# Side-chain substitutions in a minibinder against a bacterial DNA methyltransferase

The chosen site on this bacterial site-specific DNA-methyltransferase (adenine-specific) poses a problem of mixed chemistry. Its helices present leucine, methionine and aromatic side chains beside both acidic and basic ones. A binder has to cover the greasy surface without stranding the neighbouring charges away from water or a partner.

Target sequence: MLCTNLLQRFQGYAPDDINTLIKNIMTNKEQLQLGKTLWDITDNLRGAMNADDFRDYMLSFLFLRYLSYNYEESAKKELGSDFPKLEDNDSRTPLGVWYAANEADVVEFEKQMRRKIHYVIEPHHLWSNITELARTQNGDLLHTLESGFRYIENESFESFTPQAFRFVS

Starting sequence of the 85-residue binder: NSPKERREKTIVGRGEIFASSVTAYAREEILELKEEGKLTPEVIKDLIKRIDDNEEIAKLFLRYDPEKREKYAKKFNELRELLNQ

Co-folded model of the target and the binder:
């Protein structure tokens, strides 16, 4: 069974955990950077999407940010010293750099990530790439967001375990 | 908490993250433009539109918590006041 609205289900599954994680790890610099990205996204998409539809996507953007953070932290553990160390002002996504330089190893890397954290995000769908598209007012922003959400929903659902989202009952 | 109440708290919590983040950034951007003398009438008109669009989104998220909705309505109004100085 495929869940066509997986992102809506995740936004409902771990509400306090996601919000708490965002608040607990977000410095003032990170809040300003998130604010800048959201400000740029709303400006970039206002001609392409009405405000009423934007609410549902905005909840999904915060979810994608969380998944990207968790994925990149787990990738650092998996790759160790091979994880690219980029300057703070570099616009590139570290995993994108690694993927480009290590194409032969990508399939095995993603297999290990899927086993350990139960989902995979391609680097061009990571939040860091989304921020760069929004910052540069790139016309691909909406398509990239839509494809990223579809990819996570389709690729992660059957193998997804709630390790990153604890369901407290 | 019922499933409905948990969903409403999630929406409000994410709304607060949204509203606090965009208003914090927008304030710094407006102050920088003001210091640089770049608040032309055209720039102010665009910024008001962007402020209005973002506040509309924040109101949808915060509809279940009147205190937080009012808190951030004040923050969006502070941005408008900066543009009128």
């Amino acid at each position: 069974m495929l869940c066509t609205n997986l992102l809506q289900r995740f936004q409902g599954y771990a509400p306090d955990d996601i919000n708490t994680l965002i608040k607990n790890i977000m410095t003032n610099k990170e809040q300003l950077q998130l604010g800048k990205t959201l400000w740029d996204i709303t400006d970039n998409l206002r001609g392409a999407m009405n405000a009423d539809d934007f609410r549902d996507y905005m909840l999904s953007f915060l979810f994608l940010r969380y998944l990207s953070y968790n994925y990149e932290e787990s990738a650092k553990k998996e790759l160790g010293s091979d994880f690219p160390k980029l300057e703070d002002n570099d616009s590139r996504t570290p995993l994108g750099v690694w993927y480009a330089a290590n194409e032969a190893d990508v399939v095995e890397f993603e297999k290990q990530m899927r086993r350990k954290i139960h989902y995979v995000i391609e680097p061009h769908h990571l939040w860091s790439n989304i921020t760069e598209l929004a910052r540069t007012q790139n016309g691909d922003l909406l398509h990239t967001l839509e494809s990223g959400f579809r990819y996570i929903e389709n690729e992660s659902f059957e193998s997804f375990t709630p390790q990153a989202f604890r369901f407290v009952s | 908490n019922s499933p409905k109440e948990r969903r409403e708290k999630t929406i409000v919590g994410r709304g607060e993250i949204f509203a606090s983040s965009v208003t914090a950034y927008a304030r710094e951007e407006i102050l920088e433009l003001k210091e640089e003398g770049k608040l032309t009438p055209e720039v102010i008109k665009d910024l008001i539109k962007r402020i209005d669009d973002n506040e509309e989104i924040a109101k949808l998220f915060l509809r279940y918590d009147p205190e937080k909705r009012e808190k951030y309505a004040k923050k969006f109004n502070e941005l408008r006041e900066l543009l009128n100085q």

All structures and outcomes here came from computation, and no affinity was measured. The binder met the site mainly with its first two helices. Each trial altered the best design so far, called the parent, and was compared with it.

## Ile17→Tyr, Ser21→Leu, Glu28→Leu and Arg50→His

These four substitutions were assessed together, and the predicted verdict was a loss. The variant could not be placed reliably on the target. In the parent, Ile17 lay against the target's Ile22 and Leu62, Ser21 against Leu34 and Glu28 against Leu32, while Arg50 formed a salt bridge with Asp43. The larger side chains may have crowded the first helix, and the shorter, mostly neutral histidine was unlikely to keep that bridge.

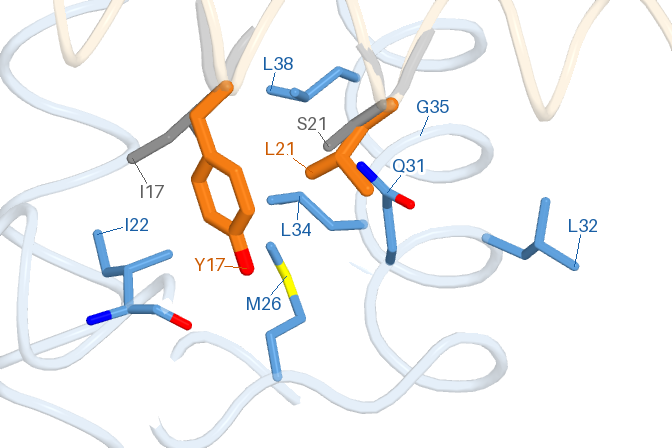
Ile17→Tyr and Ser21→Leu overlaid on the parent's pose near target Ile22, Leu34 and Leu38, with old side chains gray, new ones orange and target residues blue. In every panel, a dashed line is a polar contact in that particular model; a bond that most other predictions lack is treated as absent in the text.

## Ile17→Ala and Ser20→Thr

The binder was changed by Ile17→Ala and Ser20→Thr, and a large impairment of binding was predicted. No dependable complex emerged. Alanine removed most of the side chain that had covered the target's Ile22 and Leu62. Threonine kept a hydroxyl, but its extra methyl might have disturbed Ser20's hydrogen bond to target Gln31.

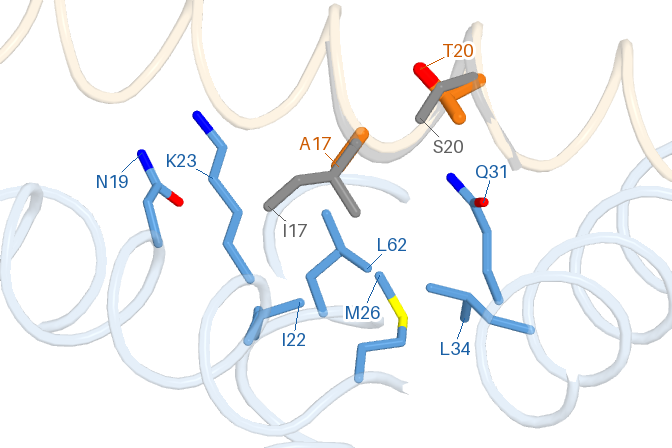
Ile17→Ala and Ser20→Thr overlaid on the parent's pose near target Ile22, Gln31 and Leu62.

## Arg50→Asn and Glu56→Tyr

With Arg50→Asn and Glu56→Tyr, the binder was expected to fall behind the parent. Arg50 had rested on the target's Trp39 and paired with Asp43, whereas Asn50 made no lasting contact. The binder adopted a different pose, in which position 56, previously unengaged, met target Leu21. Losing the arginine may have released the original arrangement, although the tyrosine could also have favored the new one.

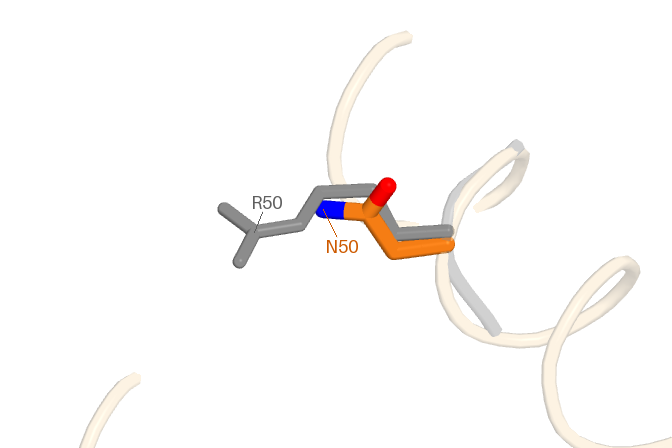
Arg50→Asn, with the parent laid onto the new pose and no target residue near enough to draw.

## Arg14→Leu, Tyr25→Gly, Arg50→Leu and Phe61→Lys

In this binder, these four substitutions sharply reduced predicted binding. The variant's position was unresolved. The parent's Arg14 and Phe61 had both met target Leu59, and its Tyr25 and Arg50 had both met Trp39. Leucine could not pair with target Asp43, and lysine put a positive charge where Phe61 had adjoined Arg55, but no single cause could be separated.

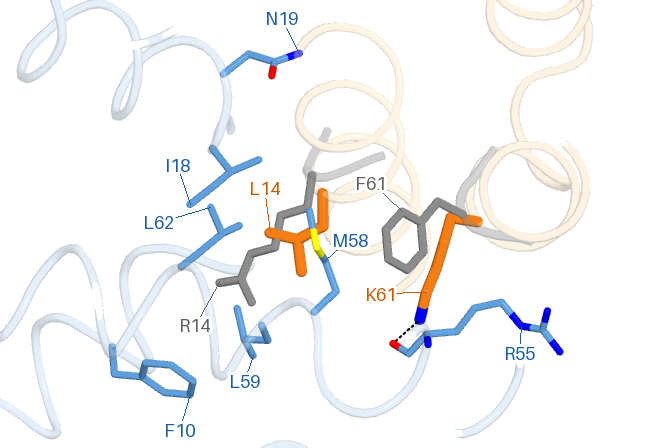
Arg14→Leu and Phe61→Lys near target Arg55, Met58, Leu59 and Leu62.

## Lys49→Glu and Leu60→Ala

In the Lys49→Glu, Leu60→Ala variant, predicted recognition of the target improved. Lys49 had only grazed the like-charged target Arg46, whereas glutamate formed a salt bridge with it. Leu60 had brushed target Ala51, while the smaller alanine settled against Ala51 and Arg55, with a backbone hydrogen bond to the latter. Better charge pairing and a closer fit were both plausible explanations. This variant became the parent.

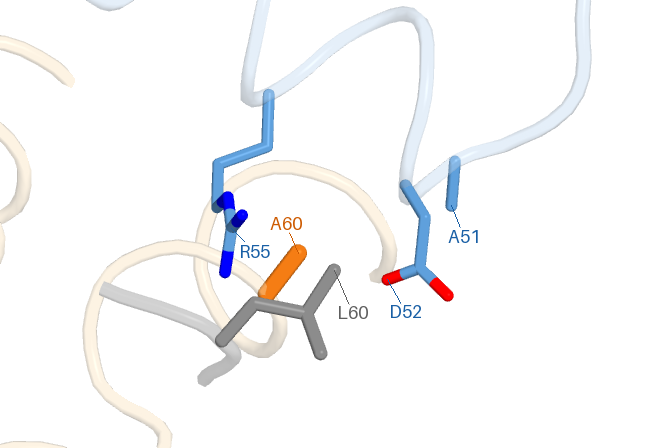
Leu60→Ala beside target Ala51, Asp52 and Arg55.

## Arg7→Tyr, Asn54→Leu, Ile57→Glu and Arg63→Asp

The computed verdict on these four substitutions was a loss. Leu54 still touched the target's Trp39 and Thr42 but lacked asparagine's hydrogen bond to Thr42. Glu57 lost isoleucine's contact with Thr42 and placed a charge against target Phe54, probably a poor exchange. In the binder's loop, Asp63 gave up a salt bridge to target Asp52, while Tyr7 added only glancing contacts. The binder's Asp46 also lost its pairing with target Arg46.

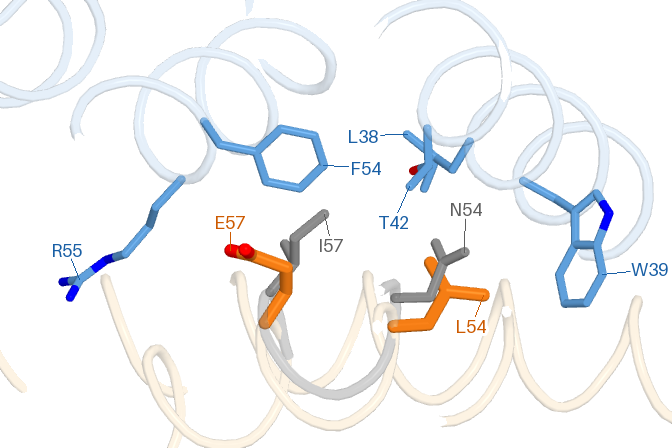
Ile57→Glu and Asn54→Leu near target Trp39, Thr42 and Phe54.

## Arg50→Tyr, Ile51→Val, Ile57→Asn and Phe61→Arg

These four changes to the second helix brought a large predicted impairment. No trustworthy placement was found. Arg50 had bonded to both the target's Asp43 and the backbone of Trp39, a combination tyrosine was unlikely to reproduce. The other substitutions shortened or made polar the side chains covering target Trp39, Phe54 and Met58, so the damage may have been cumulative.

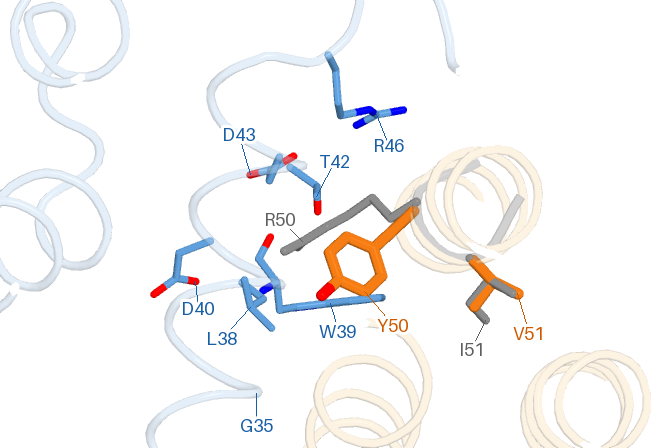
Arg50→Tyr and Ile51→Val overlaid on the parent's pose near target Trp39, Asp43 and Arg46.

## Arg7→Leu and Phe61→Glu

Arg7→Leu with Phe61→Glu was expected to come out about level with the parent, which was kept. Neither residue at position 7 engaged the target steadily. Glu61 stayed against target Arg55 but lost phenylalanine's contacts with Met58 and Leu59. The binder's Arg14 and Phe18 picked up contacts with target Met58 and Phe54, respectively, which may have compensated.

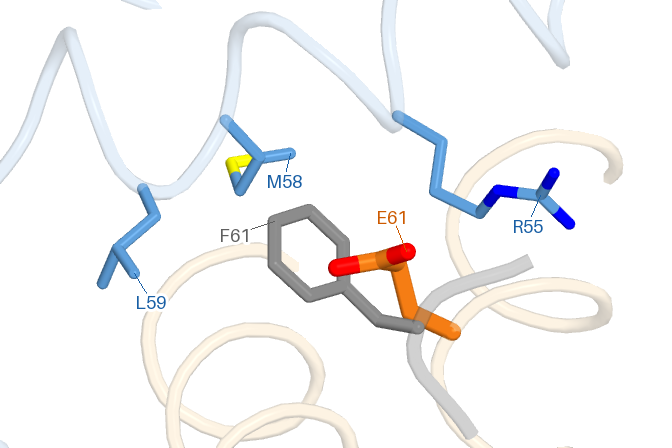
Phe61→Glu beside target Arg55, Met58 and Leu59.

## Tyr25→Phe and Glu28→Arg

Tyr25→Phe and Glu28→Arg greatly reduced predicted binding. The variant had no well-defined position. Tyr25 had lain across the target's Gly35, Lys36 and Trp39, and Glu28 had just reached Leu32. Arginine might have been repelled by target Lys36, but these modest contacts did not readily explain so large a loss.

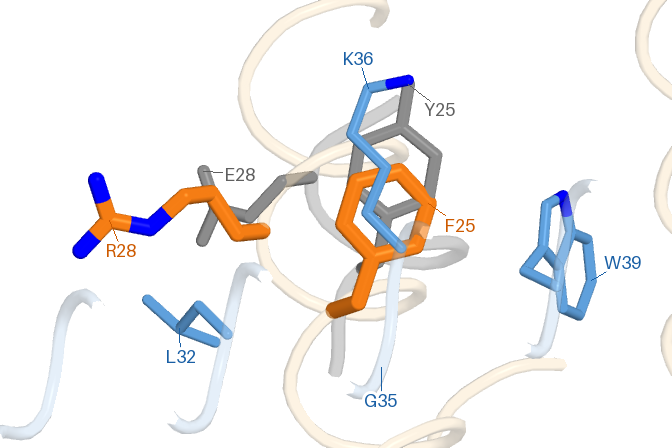
Tyr25→Phe and Glu28→Arg near target Leu32, Gly35, Lys36 and Trp39.

## Arg14→Gln

In the Arg14→Gln variant, computed recognition was better than in the parent. Arginine had hydrogen-bonded to target Asn19 and the backbone of Leu59, and had lain against Leu59 and Leu62. Glutamine kept only the packing against Leu59, so the contacts did not explain the gain. Perhaps a shorter, neutral side chain was easier to accommodate beside the leucines. Gln14 was carried forward.

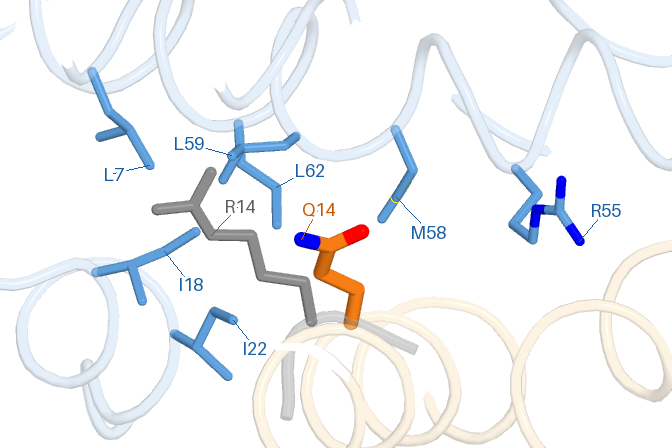
Arg14→Gln near target Ile22, Met58, Leu59 and Leu62.

## Thr10→Arg, Gln14→Phe, Asp46→Arg and Arg63→Glu

This set of substitutions received a predicted verdict of loss. Phe14 spread across the target's Ile18, Ile22, Leu59 and Leu62, Arg10 made a backbone hydrogen bond with Asn19, and Glu63 paired with Arg55. At binder position 46, arginine exchanged a salt bridge with target Arg46 for one with Asp43, leaving it near the target's arginine. The binder's Ile17 and Val22 also slipped off target Leu62 and Leu38, respectively. The new contacts may have come at the expense of overall fit.

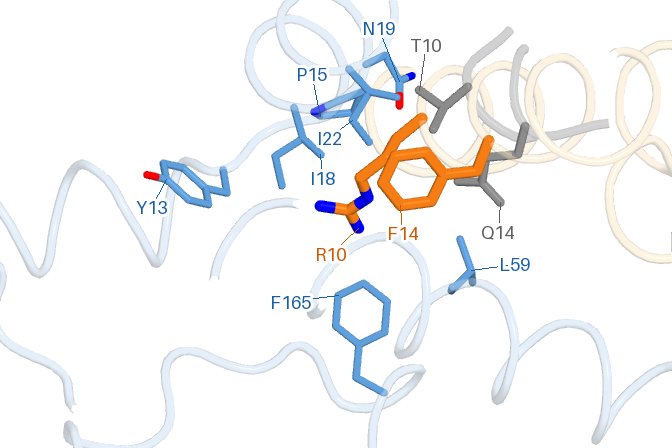
Gln14→Phe and Thr10→Arg near target Ile18, Asn19, Ile22 and Leu59.

## Glu29→Gln

The binder was changed by Glu29→Gln alone, with little net effect on predicted binding. Glutamate had hydrogen-bonded to target Trp39, while glutamine made no persistent contact, suggesting that this bond contributed little. The parent was retained.

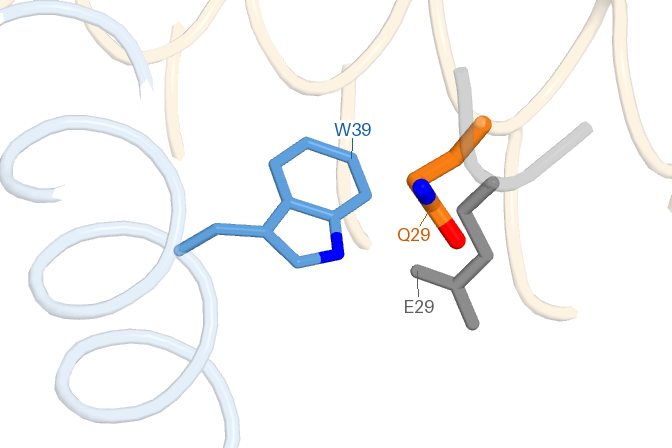
Glu29→Gln beside target Trp39.

## Ala26→Val and Arg50→Phe

With Ala26→Val and Arg50→Phe, the binder was expected to fall far behind the parent. The complex could not be modelled with any certainty. Both original residues had touched target Trp39. The branched valine may have crowded its ring, while phenylalanine could supply neither the hydrogen bond to its backbone nor the salt bridge to Asp43.

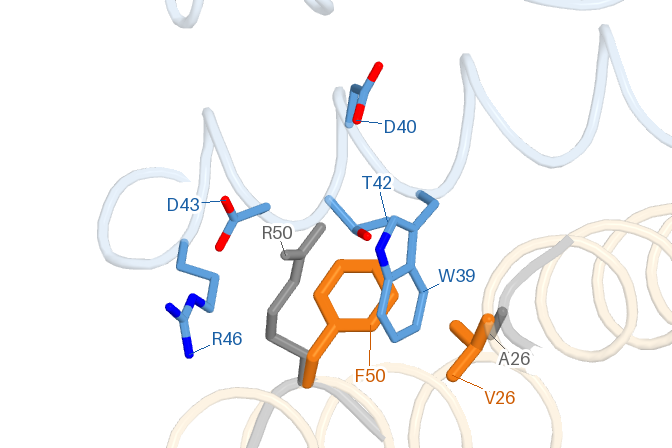
Arg50→Phe and Ala26→Val overlaid on the parent's pose near target Trp39, Asp43 and Arg46.

## Arg6→Gln, Tyr25→Gly, Glu29→Gln and Glu49→Gln

Together, these substitutions boosted predicted binding. Gly25 only skimmed the target's Leu32, Gly35 and Lys36, giving up tyrosine's contact with Trp39. The binder's Val22 and Ile51 now met that tryptophan, and Gln29 hydrogen-bonded to it as glutamate had. Position 6 remained unengaged, and position 49 only grazed target Arg46 both before and after.

Removing the tyrosine may have let the helices settle around Trp39, although no variant isolated that substitution. Its presence here suggested that the earlier loss involving Gly25 depended on the accompanying changes. All four substitutions were carried forward.

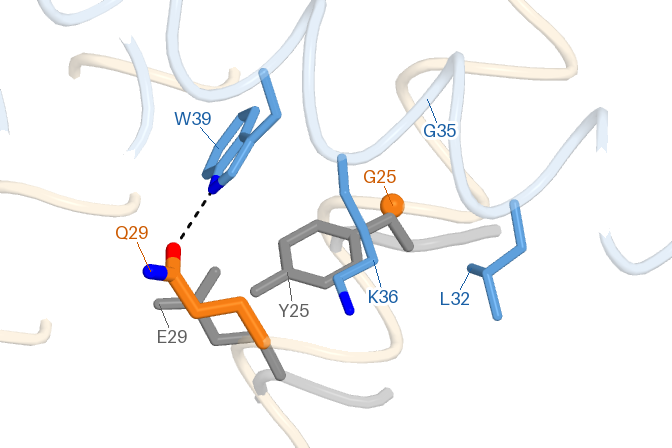
Tyr25→Gly and Glu29→Gln near target Leu32, Gly35, Lys36 and Trp39.

## Arg63→Ala

In the Arg63→Ala variant, predicted recognition was about equal to the parent's. Alanine removed a positive charge near target Arg55 and made no stable contact itself. The binder's Gln14, Ile17 and Ala60 gained contacts without a clear benefit, so the loop's repulsion was probably minor. The parent was kept.

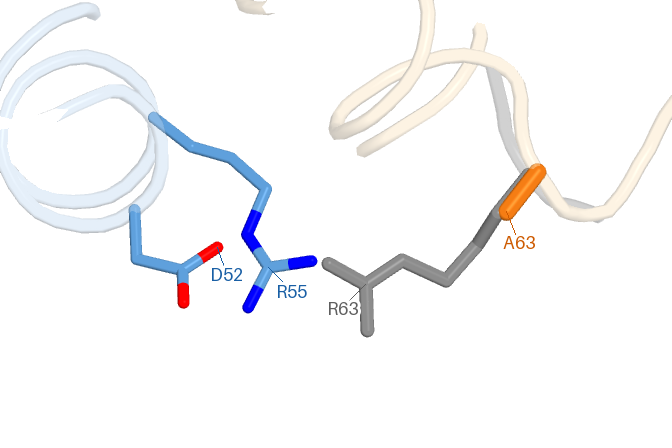
Arg63→Ala near target Asp52 and Arg55.

## The final design

The best design carried Arg6→Gln, Arg14→Gln, Tyr25→Gly, Glu29→Gln, Lys49→Gln and Leu60→Ala. It was predicted to be far better than the start, with a confidently modelled interface.

Final sequence: NSPKEQREKTIVGQGEIFASSVTAGAREQILELKEEGKLTPEVIKDLIQRIDDNEEIAKAFLRYDPEKREKYAKKFNELRELLNQ

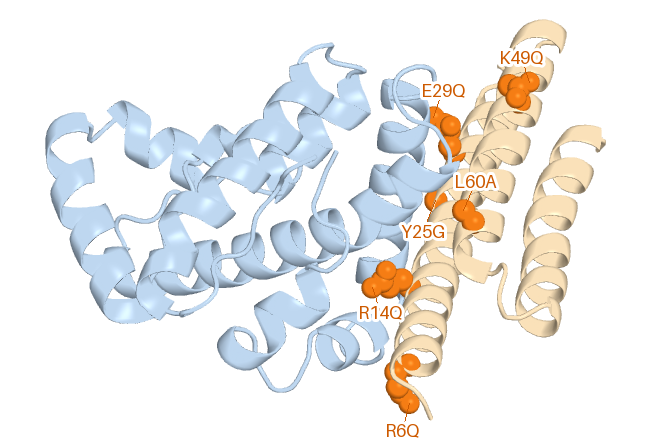
The final complex, with the target pale blue, the binder pale orange and side chains that differ from the start as orange spheres.

## What this target wants from a binder

The predictions favored close packing around target Trp39, supplied by the binder's compact Val22, Ala26 and Ile51. Beside it, they favored Arg50, whose long cationic side chain could lie on the ring and reach Asp43. Every variant replacing this arginine fared worse, although none changed it alone.

Nonpolar binder residues Phe18, Ile57 and Phe61 covered the target's Leu38, Phe54 and Met58, though glutamate was tolerated at position 61. Binder Ser20 and Asn54 supplied hydrogen bonds to target Gln31 and Thr42, and the acidic Asp46 and Asp53 paired with target Arg46. These positions were retained rather than tested singly.

The predictions also favored neutral glutamine at position 14 and, in combination with other changes, small residues at 25 and 60. They argued against combinations that replaced Arg50 or Ile17, made position 57 polar, or put a positive charge at 28 or 61 near the target's Lys36 or Arg55. Adding contacts did not by itself improve predicted binding.